Mutating a minibinder against an Accumulibacter four-helix bundle protein

The target was a four-helix bundle protein from Accumulibacter sp., possibly a single domain of it.

Target sequence: MNPPDESGVEETGGSGAPAPEKIFLPPRAARAGVALERAMLFATWLVPVLERFPRSQRFLLGDRLQTLTLDIIEGLIEATYQKAPWDTLHRVNVLLEKQRVLCRLAYKLRHLDVRRYEFAARKLG

Starting binder: QSIIEEIKDFFRARAKETGNPDAIRQVEEIFEDDDDDDDDEDGLEFLIAMILLFLVRVAIWELLRA

Backbone model:
């Protein structure tokens, strides 16, 4: 029972970042707010999924997925404060692609473990 | 399942409504990667993850287009 003793989880989070939920935001700010809301929905969905990761995957992929999610959210927040957010949004788009690929990898790894079991059962049947 | 097929059709229609060829390609890539195994609970969770990430990406594409 070895809990991770590395306290890389610092509480230096983006405290004081208000949620932009006003309905009459400028058109770009309103659209950025939609992206942020959806990214936060993904983050809340991801938490219980990560709790079910095997410990080995949690340290490798789980931590990476969580970091990418926070980086995406932070980038979207930055974009709402920029007059020309193109570079930031392109960077966030790359982070989303990384997140998609790593989620696919995590899924394949869980199915690899199941396939080893099914492979053995298939040889008996 | 029929529910999964309805979800896929809904996102295909949403991607076509954007008129963004990158959005259409992304939806097709997600669902083609998803046609290899039997339905199970892990498959549904993965599909939900892809849907959520797709929705974020569509919102970003609309920002980049404007």
């Amino acid at each position: 029972m070895n809990p991770p003793d590395e306290s890389g989880v610092e509480e230096t989070g983006g405290s004081g970042a208000p949620a932009p939920e006003k309905i009459f935001l400028p058109p770009r700010a309103a659209r950025a707010g939609v992206a942020l809301e959806r990214a936060m929905l993904f983050a809340t969905w991801l938490v219980p999924v990560l709790e079910r990761f095997p410990r080995s995957q949690r340290f490798l992929l789980g931590d990476r997925l969580q970091t990418l999610t926070l980086d995406i959210i932070e980038g979207l927040i930055e974009a709402t404060y920029q007059k020309a957010p193109w570079d930031t949004l392109h960077r966030v788009n790359v982070l989303l692609e990384k997140q998609r690929v790593l989620c696919r990898l995590a899924y394949k790894l869980r199915h690899l473990d199941v396939r080893r079991y099914e492979f053995a059962a298939r040889k008996l049947g | 399942q029929s529910i999964i097929e309805e979800i896929k059709d809904f996102f295909r229609a949403r991607a076509k409504e954007t008129g963004n060829p990158d959005a259409i390609r992304q939806v097709e890539e997600i669902f083609e990667d998803d046609d290899d195994d039997d339905d199970d609970e892990d498959g549904l969770e993965f599909l939900i993850a892809m849907i959520l990430l797709f929705l974020v990406r569509v919102a970003i594409w609309e920002l980049l287009r404007a």

All structures and binding effects were computed, not measured.

Candidate 1. D36Y/L53I/L55Q/V56R changed a loop aspartate and three hydrophobic residues in helix 3 of the starting binder, which had no reliable pose and so no assignable contacts. With these mutations applied, contact with the target was predicted to weaken. The placement stayed uncertain, leaving the loss unexplained.

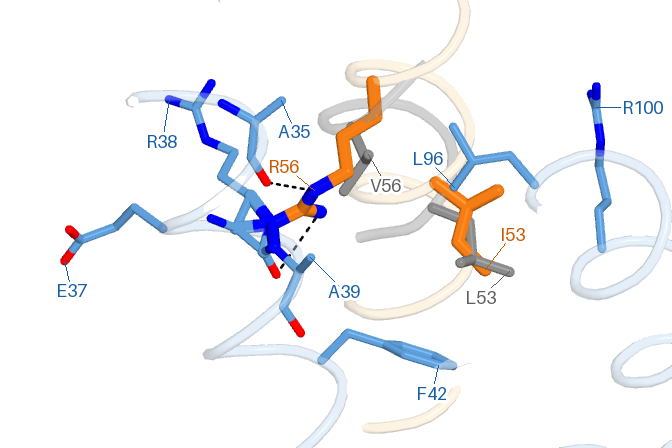
V56R and L53I near target Arg38, Phe42, Leu96 and Arg100, with old side chains gray, new ones orange and target residues blue. Only one of the repeated predictions is pictured each time, with dashes for its possible hydrogen bonds; the discussion ignores those that don't recur across predictions.

Candidate 2. L53S/I60W put a small polar and a large aromatic side chain into helix 3, where neither old residue had a known partner. Once they were in the sequence, predicted affinity was lower. No dependable pose emerged to show why.

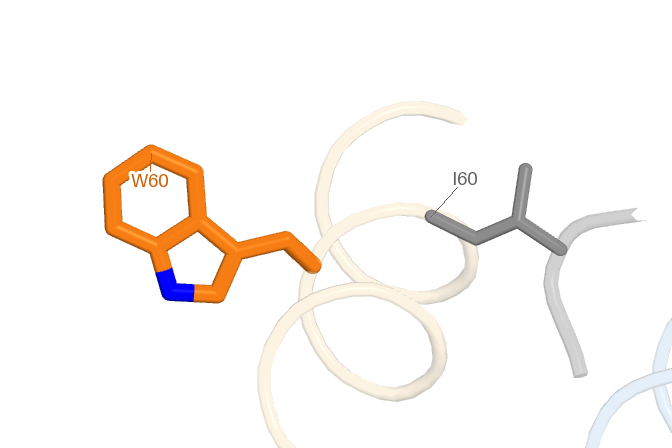
I60W, with the old binder laid onto the new pose and no target residue close enough to be drawn.

Candidate 3. Q26H/D33Y placed rings at two helix 2 positions whose contacts were undefined. The variant was expected to bind about as strongly as the starting design. It also failed to settle on the target and was not kept.

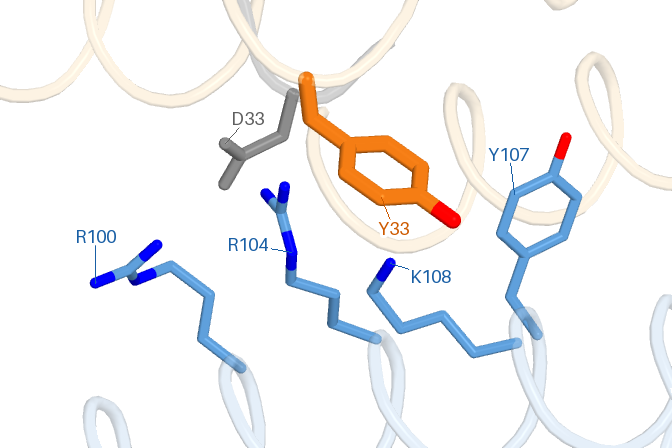
D33Y near target Arg100, Arg104, Tyr107 and Lys108.

Candidate 4. D36N removed a charge from the binder's acidic loop, at a residue with no established contact. Once it was introduced, the modelled interaction persisted essentially unaltered. The pose remained unresolved, and Asp36 stayed.

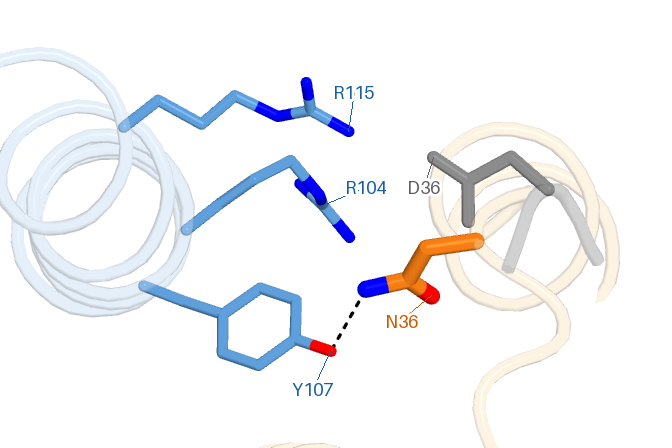
D36N near target Arg104, Tyr107 and Arg115.

Candidate 5. E45N/I48Y replaced two helix 3 residues, again without known partners. Versus the running best, the variant was predicted to bind about equally well. Both new side chains lay against target Trp45, but this brought no clear gain and the pair was dropped.

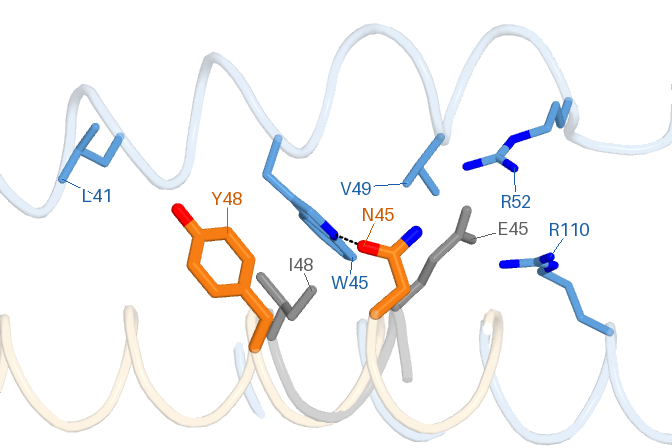
E45N and I48Y near target Leu41, Trp45, Val49 and Arg52.

Candidate 6. F46D/A49W/L64Y altered three nonpolar helix 3 residues of the still unplaced starting design. The computed binding verdict was a worsening. With no trustworthy pose, the loss could not be traced to any contact.

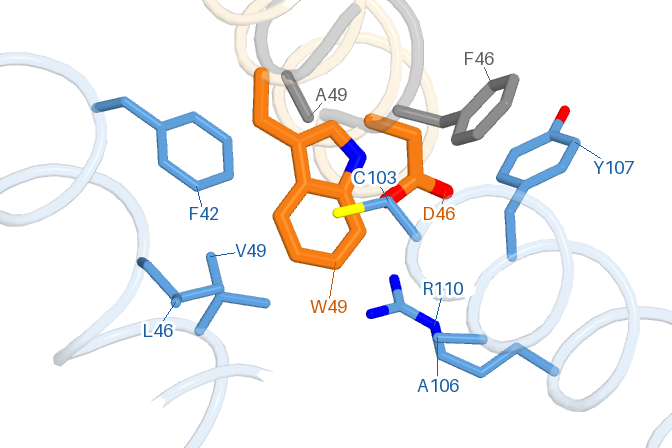
A49W and F46D near target Phe42, Val49, Cys103 and Tyr107.

Candidate 7. Q26Y exchanged a helix 2 glutamine with no assigned contact for tyrosine. With it applied, contact with the target was predicted to strengthen, and this became the running best. The binder now had a defined pose, with Tyr26 resting on target Arg100. An aromatic face can stack on an arginine side chain, which may have helped anchor helix 2. The smaller histidine, tried alongside D33Y, had brought no such gain.

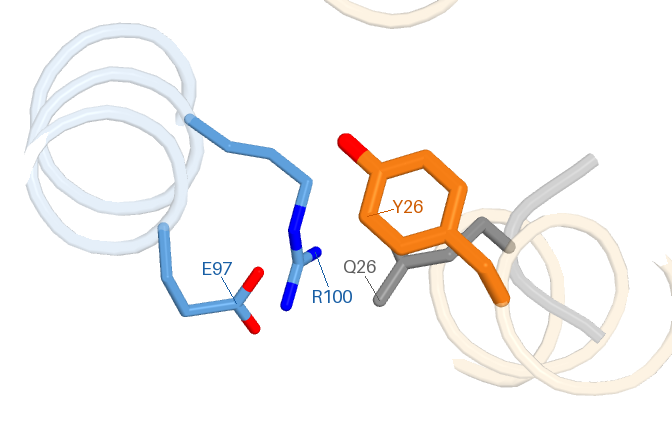
Q26Y near target Glu97 and Arg100.

Candidate 8. L52M changed a helix 3 leucine that sat against target Leu41, Phe42 and Trp45. With methionine in the sequence, predicted affinity was about unchanged. Met52 reached the same residues, suggesting that this hydrophobic patch accepted either side chain. Leucine was retained.

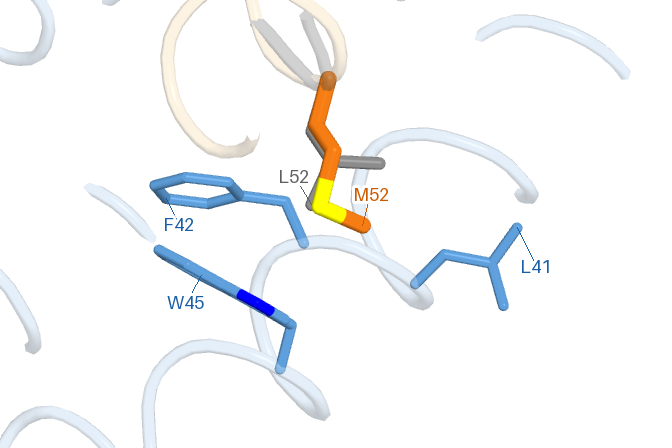
L52M near target Leu41, Phe42 and Trp45.

Candidate 9. D38K/F46D/A49V/M50W reversed the charge of a loop residue that grazed target Tyr107 and changed three helix 3 residues. Binder Phe46 had lain on target Cys103, Arg104 and Tyr107, Ala49 on target Trp45, and Met50 on target Arg100. The variant was expected to bind far less strongly, and the defined pose was lost. Trading a packed ring for a small charged group while enlarging its neighbors plausibly disrupted the fit. F46D had now appeared in two losing candidates, though never alone.

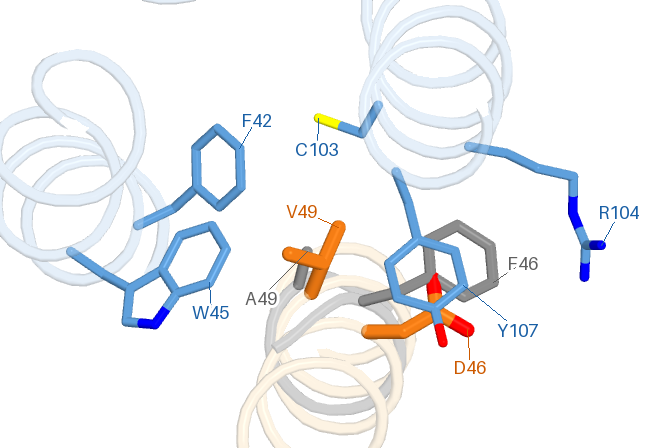
F46D and A49V near target Phe42, Trp45, Cys103, Arg104 and Tyr107.

Candidate 10. E45K/L55Q changed two helix 3 residues. Glu45 had touched target Trp45 and Val49 and formed salt bridges with target Arg52 and Arg110, while Leu55 had packing and a backbone hydrogen bond with target Arg38. Once the pair was introduced, the modelled interaction weakened. Lys45 still met target Trp45, but the salt bridges were gone and its positive charge sat near target Arg52. Gln55 kept the packing without the hydrogen bond. Charge repulsion was a likely contributor, since neutral asparagine at 45 had been tolerated in candidate 5.

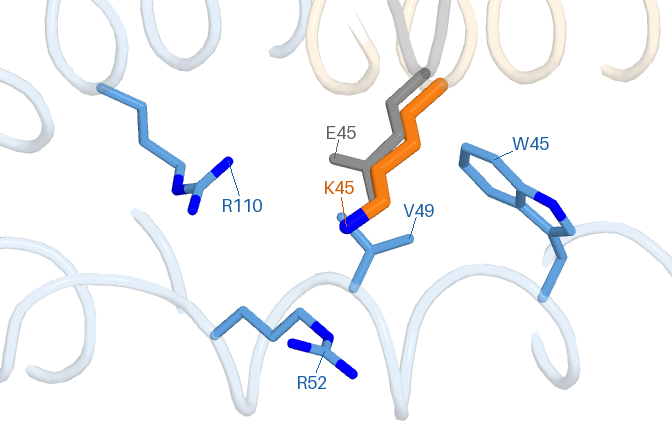
E45K near target Trp45, Val49, Arg52 and Arg110.

Candidate 11. D33Q/V56W replaced a helix 2 aspartate, salt-bridged to target Arg104, and a helix 3 valine nestled among target Arg38, Ala39 and Leu96. Versus the running best, the variant was predicted to bind worse. Gln33 lost the salt bridge. Trp56 reached further, to target Phe42, Thr69 and Ile72, and hydrogen-bonded to the backbone of target Ala35. However, binder Asp42 lost its bridge to target Arg52, and binder Arg57 came close to the like charge of target Arg100. The bulky ring may have shifted the helix, although the lost charge at 33 could also account for the result.

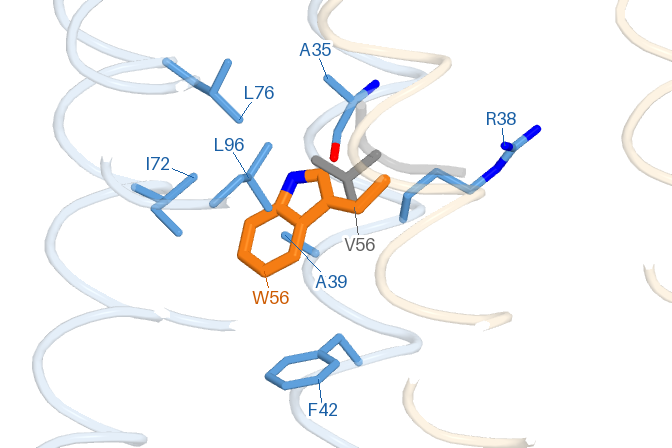
V56W near target Ala35, Arg38, Ala39, Phe42, Ile72 and Leu96.

Candidate 12. D42L/L64M acted on both ends of helix 3. Asp42 had paired with target Arg52 and Arg110 and touched target Tyr107, while Leu64 lay on target Trp86, Leu89 and His90. The computed binding verdict was roughly steady, and neither mutation was kept. Met64 preserved its contacts, and Leu42 lay against target Tyr107, Arg110 and His111. That packing, with a new salt bridge from binder Asp37 to target Arg115, may have offset the lost charge pairs.

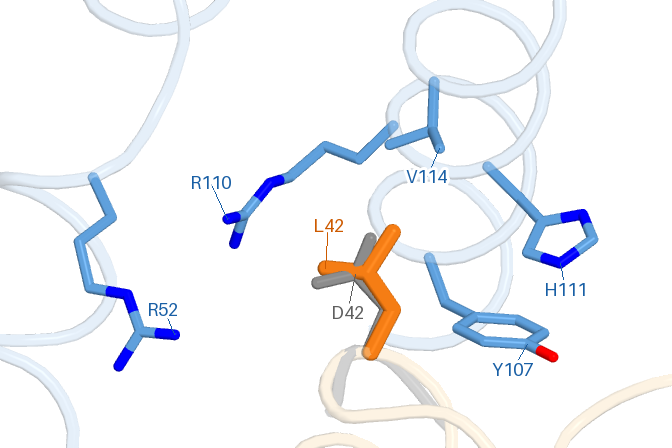
D42L near target Arg52, Tyr107, Arg110 and His111.

Candidate 13. F46Y/I60V added a hydroxyl to the helix 3 ring lying on target Cys103, Arg104 and Tyr107, and shortened an isoleucine touching target Leu76, Leu89 and Val92. With both applied, contact with the target was predicted to strengthen, giving a new running best. Tyr46 kept the ring's contacts and added a hydrogen bond to target Arg104, while Val60 now met target Leu96. Either the added bond or an easier fit for the smaller side chain could have been responsible.

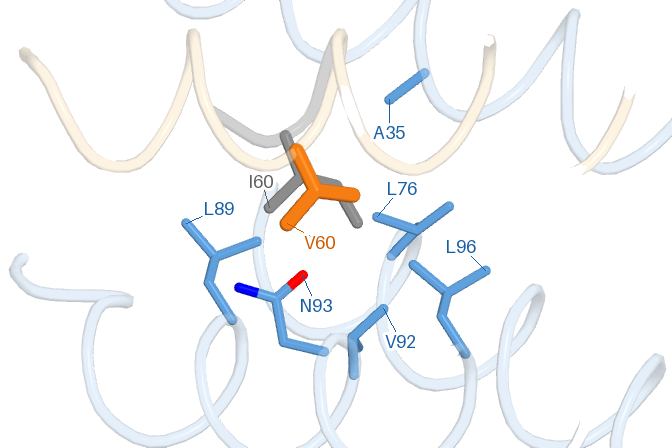
I60V near target Leu76, Leu89, Val92, Asn93 and Leu96.

Candidate 14. G43T/L52M/L55E/A59I changed four helix 3 residues. Gly43 had only brushed target Tyr107, Leu52 covered target Leu41, Phe42 and Trp45, Leu55 engaged target Arg38, and Ala59 touched target Ala35. Once these were in the sequence, predicted affinity was higher, and all four were carried forward. Thr43 packed against and hydrogen-bonded to target Tyr107, and Ile59 spanned target Arg31, Val34 and Ala35. Met52 kept the same partners, while Glu55 had no lasting contact. Since L52M alone had been neutral, filling space at 43 and 59 seemed the likeliest source of the gain.

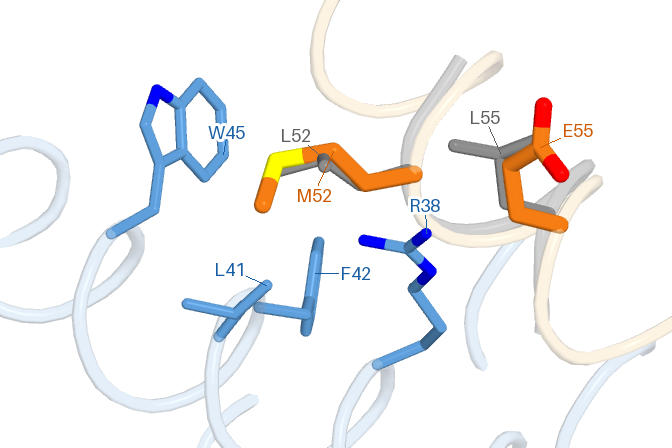
L52M and L55E near target Arg38, Leu41, Phe42 and Trp45.

Candidate 15. I30V/F31A shrank two helix 2 residues, neither in consistent contact with the target. The variant was expected to bind more strongly and became the running best. The new residues also stayed off the target, but binder Ile59 picked up target Arg38 and binder Leu64 regained target Trp86, a contact lost in candidate 14. The effect was presumably indirect, perhaps through how the binder's helices packed together.

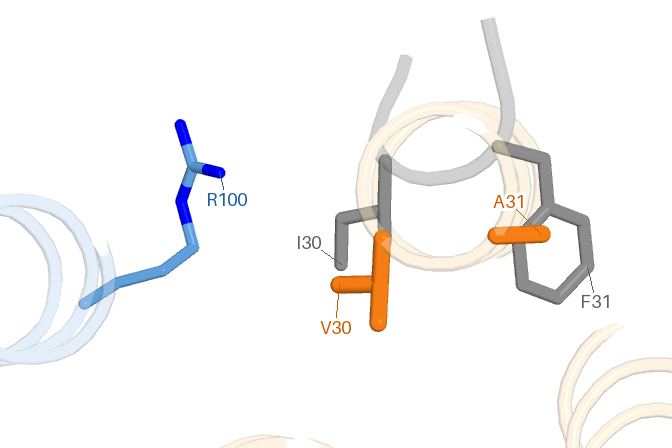
I30V and F31A, with target Arg100.

Candidate 16. I48E/A66Q replaced a helix 3 isoleucine lying on target Trp45 and the terminal alanine, which skimmed target Trp86. Once they were introduced, the modelled interaction strengthened, and both were kept. Glu48 retained the packing and added a hydrogen bond to target Trp45, whose indole NH is a natural donor for a carboxylate. Gln66 made only glancing contact with target Arg28 and Trp86, so Glu48 was the more plausible contributor.

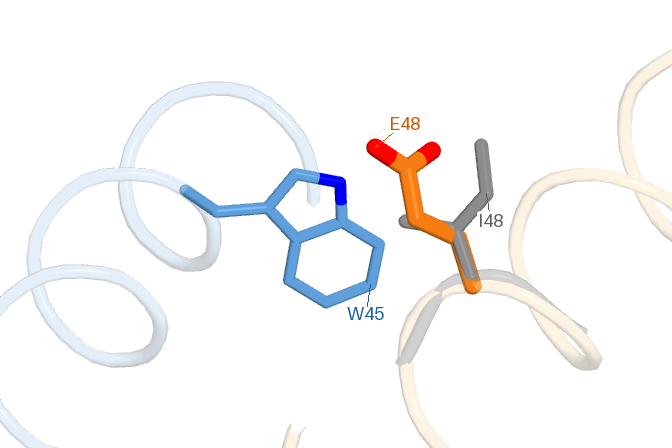
I48E beside target Trp45.

Candidate 17. D34V/R57Q/R65A changed a loop aspartate that grazed target Tyr107 and two helix 3 arginines. Arg57 had hydrogen-bonded to target Asn93, packed on target Leu96 and Glu97 and formed a salt bridge with the latter, but sat near target Arg100. Arg65 had no stable partner. Versus the running best, the variant was predicted to bind better, and it was adopted. Val34 rested on target Tyr107, and Gln57 kept the Asn93 and Leu96 contacts without the nearby like charge. New packing and less positive charge against an arginine-rich surface may have outweighed the loss of the Glu97 bridge and of another between binder Glu29 and target Arg100.

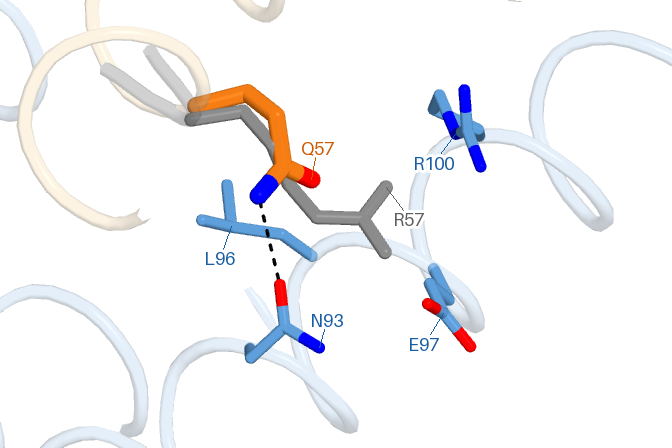
R57Q near target Asn93, Leu96, Glu97 and Arg100.

Candidate 17 was the best design overall, with a confidently modelled interface and far better predicted binding than the start. It carried Q26Y/I30V/F31A/D34V/G43T/F46Y/I48E/L52M/L55E/R57Q/A59I/I60V/R65A/A66Q.

Final binder: QSIIEEIKDFFRARAKETGNPDAIRYVEEVAEDVDDDDDDEDTLEYLEAMIMLFEVQVIVWELLAQ

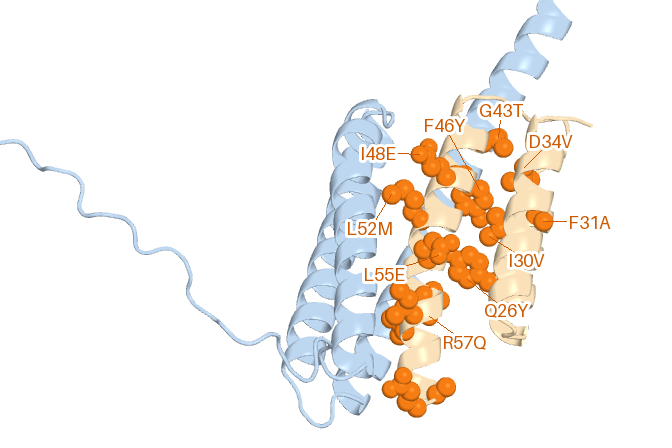
The final complex, with the target pale blue, the binder pale orange and side chains that differ from the start as orange spheres.

The predictions favored a binder whose helix 3 laid modestly sized hydrophobic side chains along the target: Ala49 and Met52 (or leucine) by target Trp45, Leu53 by target Phe42, Val56 and Val60 by target Leu96, Ile59 by target Ala35, and Leu63 and Leu64 by target Leu89. They favored aromatic rings at 26 and 46, against target Arg100 and Arg104, with Thr43 and Val34 on target Tyr107. Polar side chains suited the positions with a hydrogen-bond partner, notably Glu48 with target Trp45, and Gln57 and Trp61 with target Asn93.

Around this core, the models favored acids facing the target's many arginines: binder Glu29 and Asp33 at Arg104, Asp35 at Arg115, Glu41, Asp42 and Glu45 at Arg52 or Arg110, and Glu62 at Arg31. They disfavored candidates with added positive charge, aspartate in place of the ring at 46, or tryptophan at 49, 50, 56 or 60. Each of those came with other mutations, so these cautions remain inferences, and only Q26Y showed a predicted gain on its own.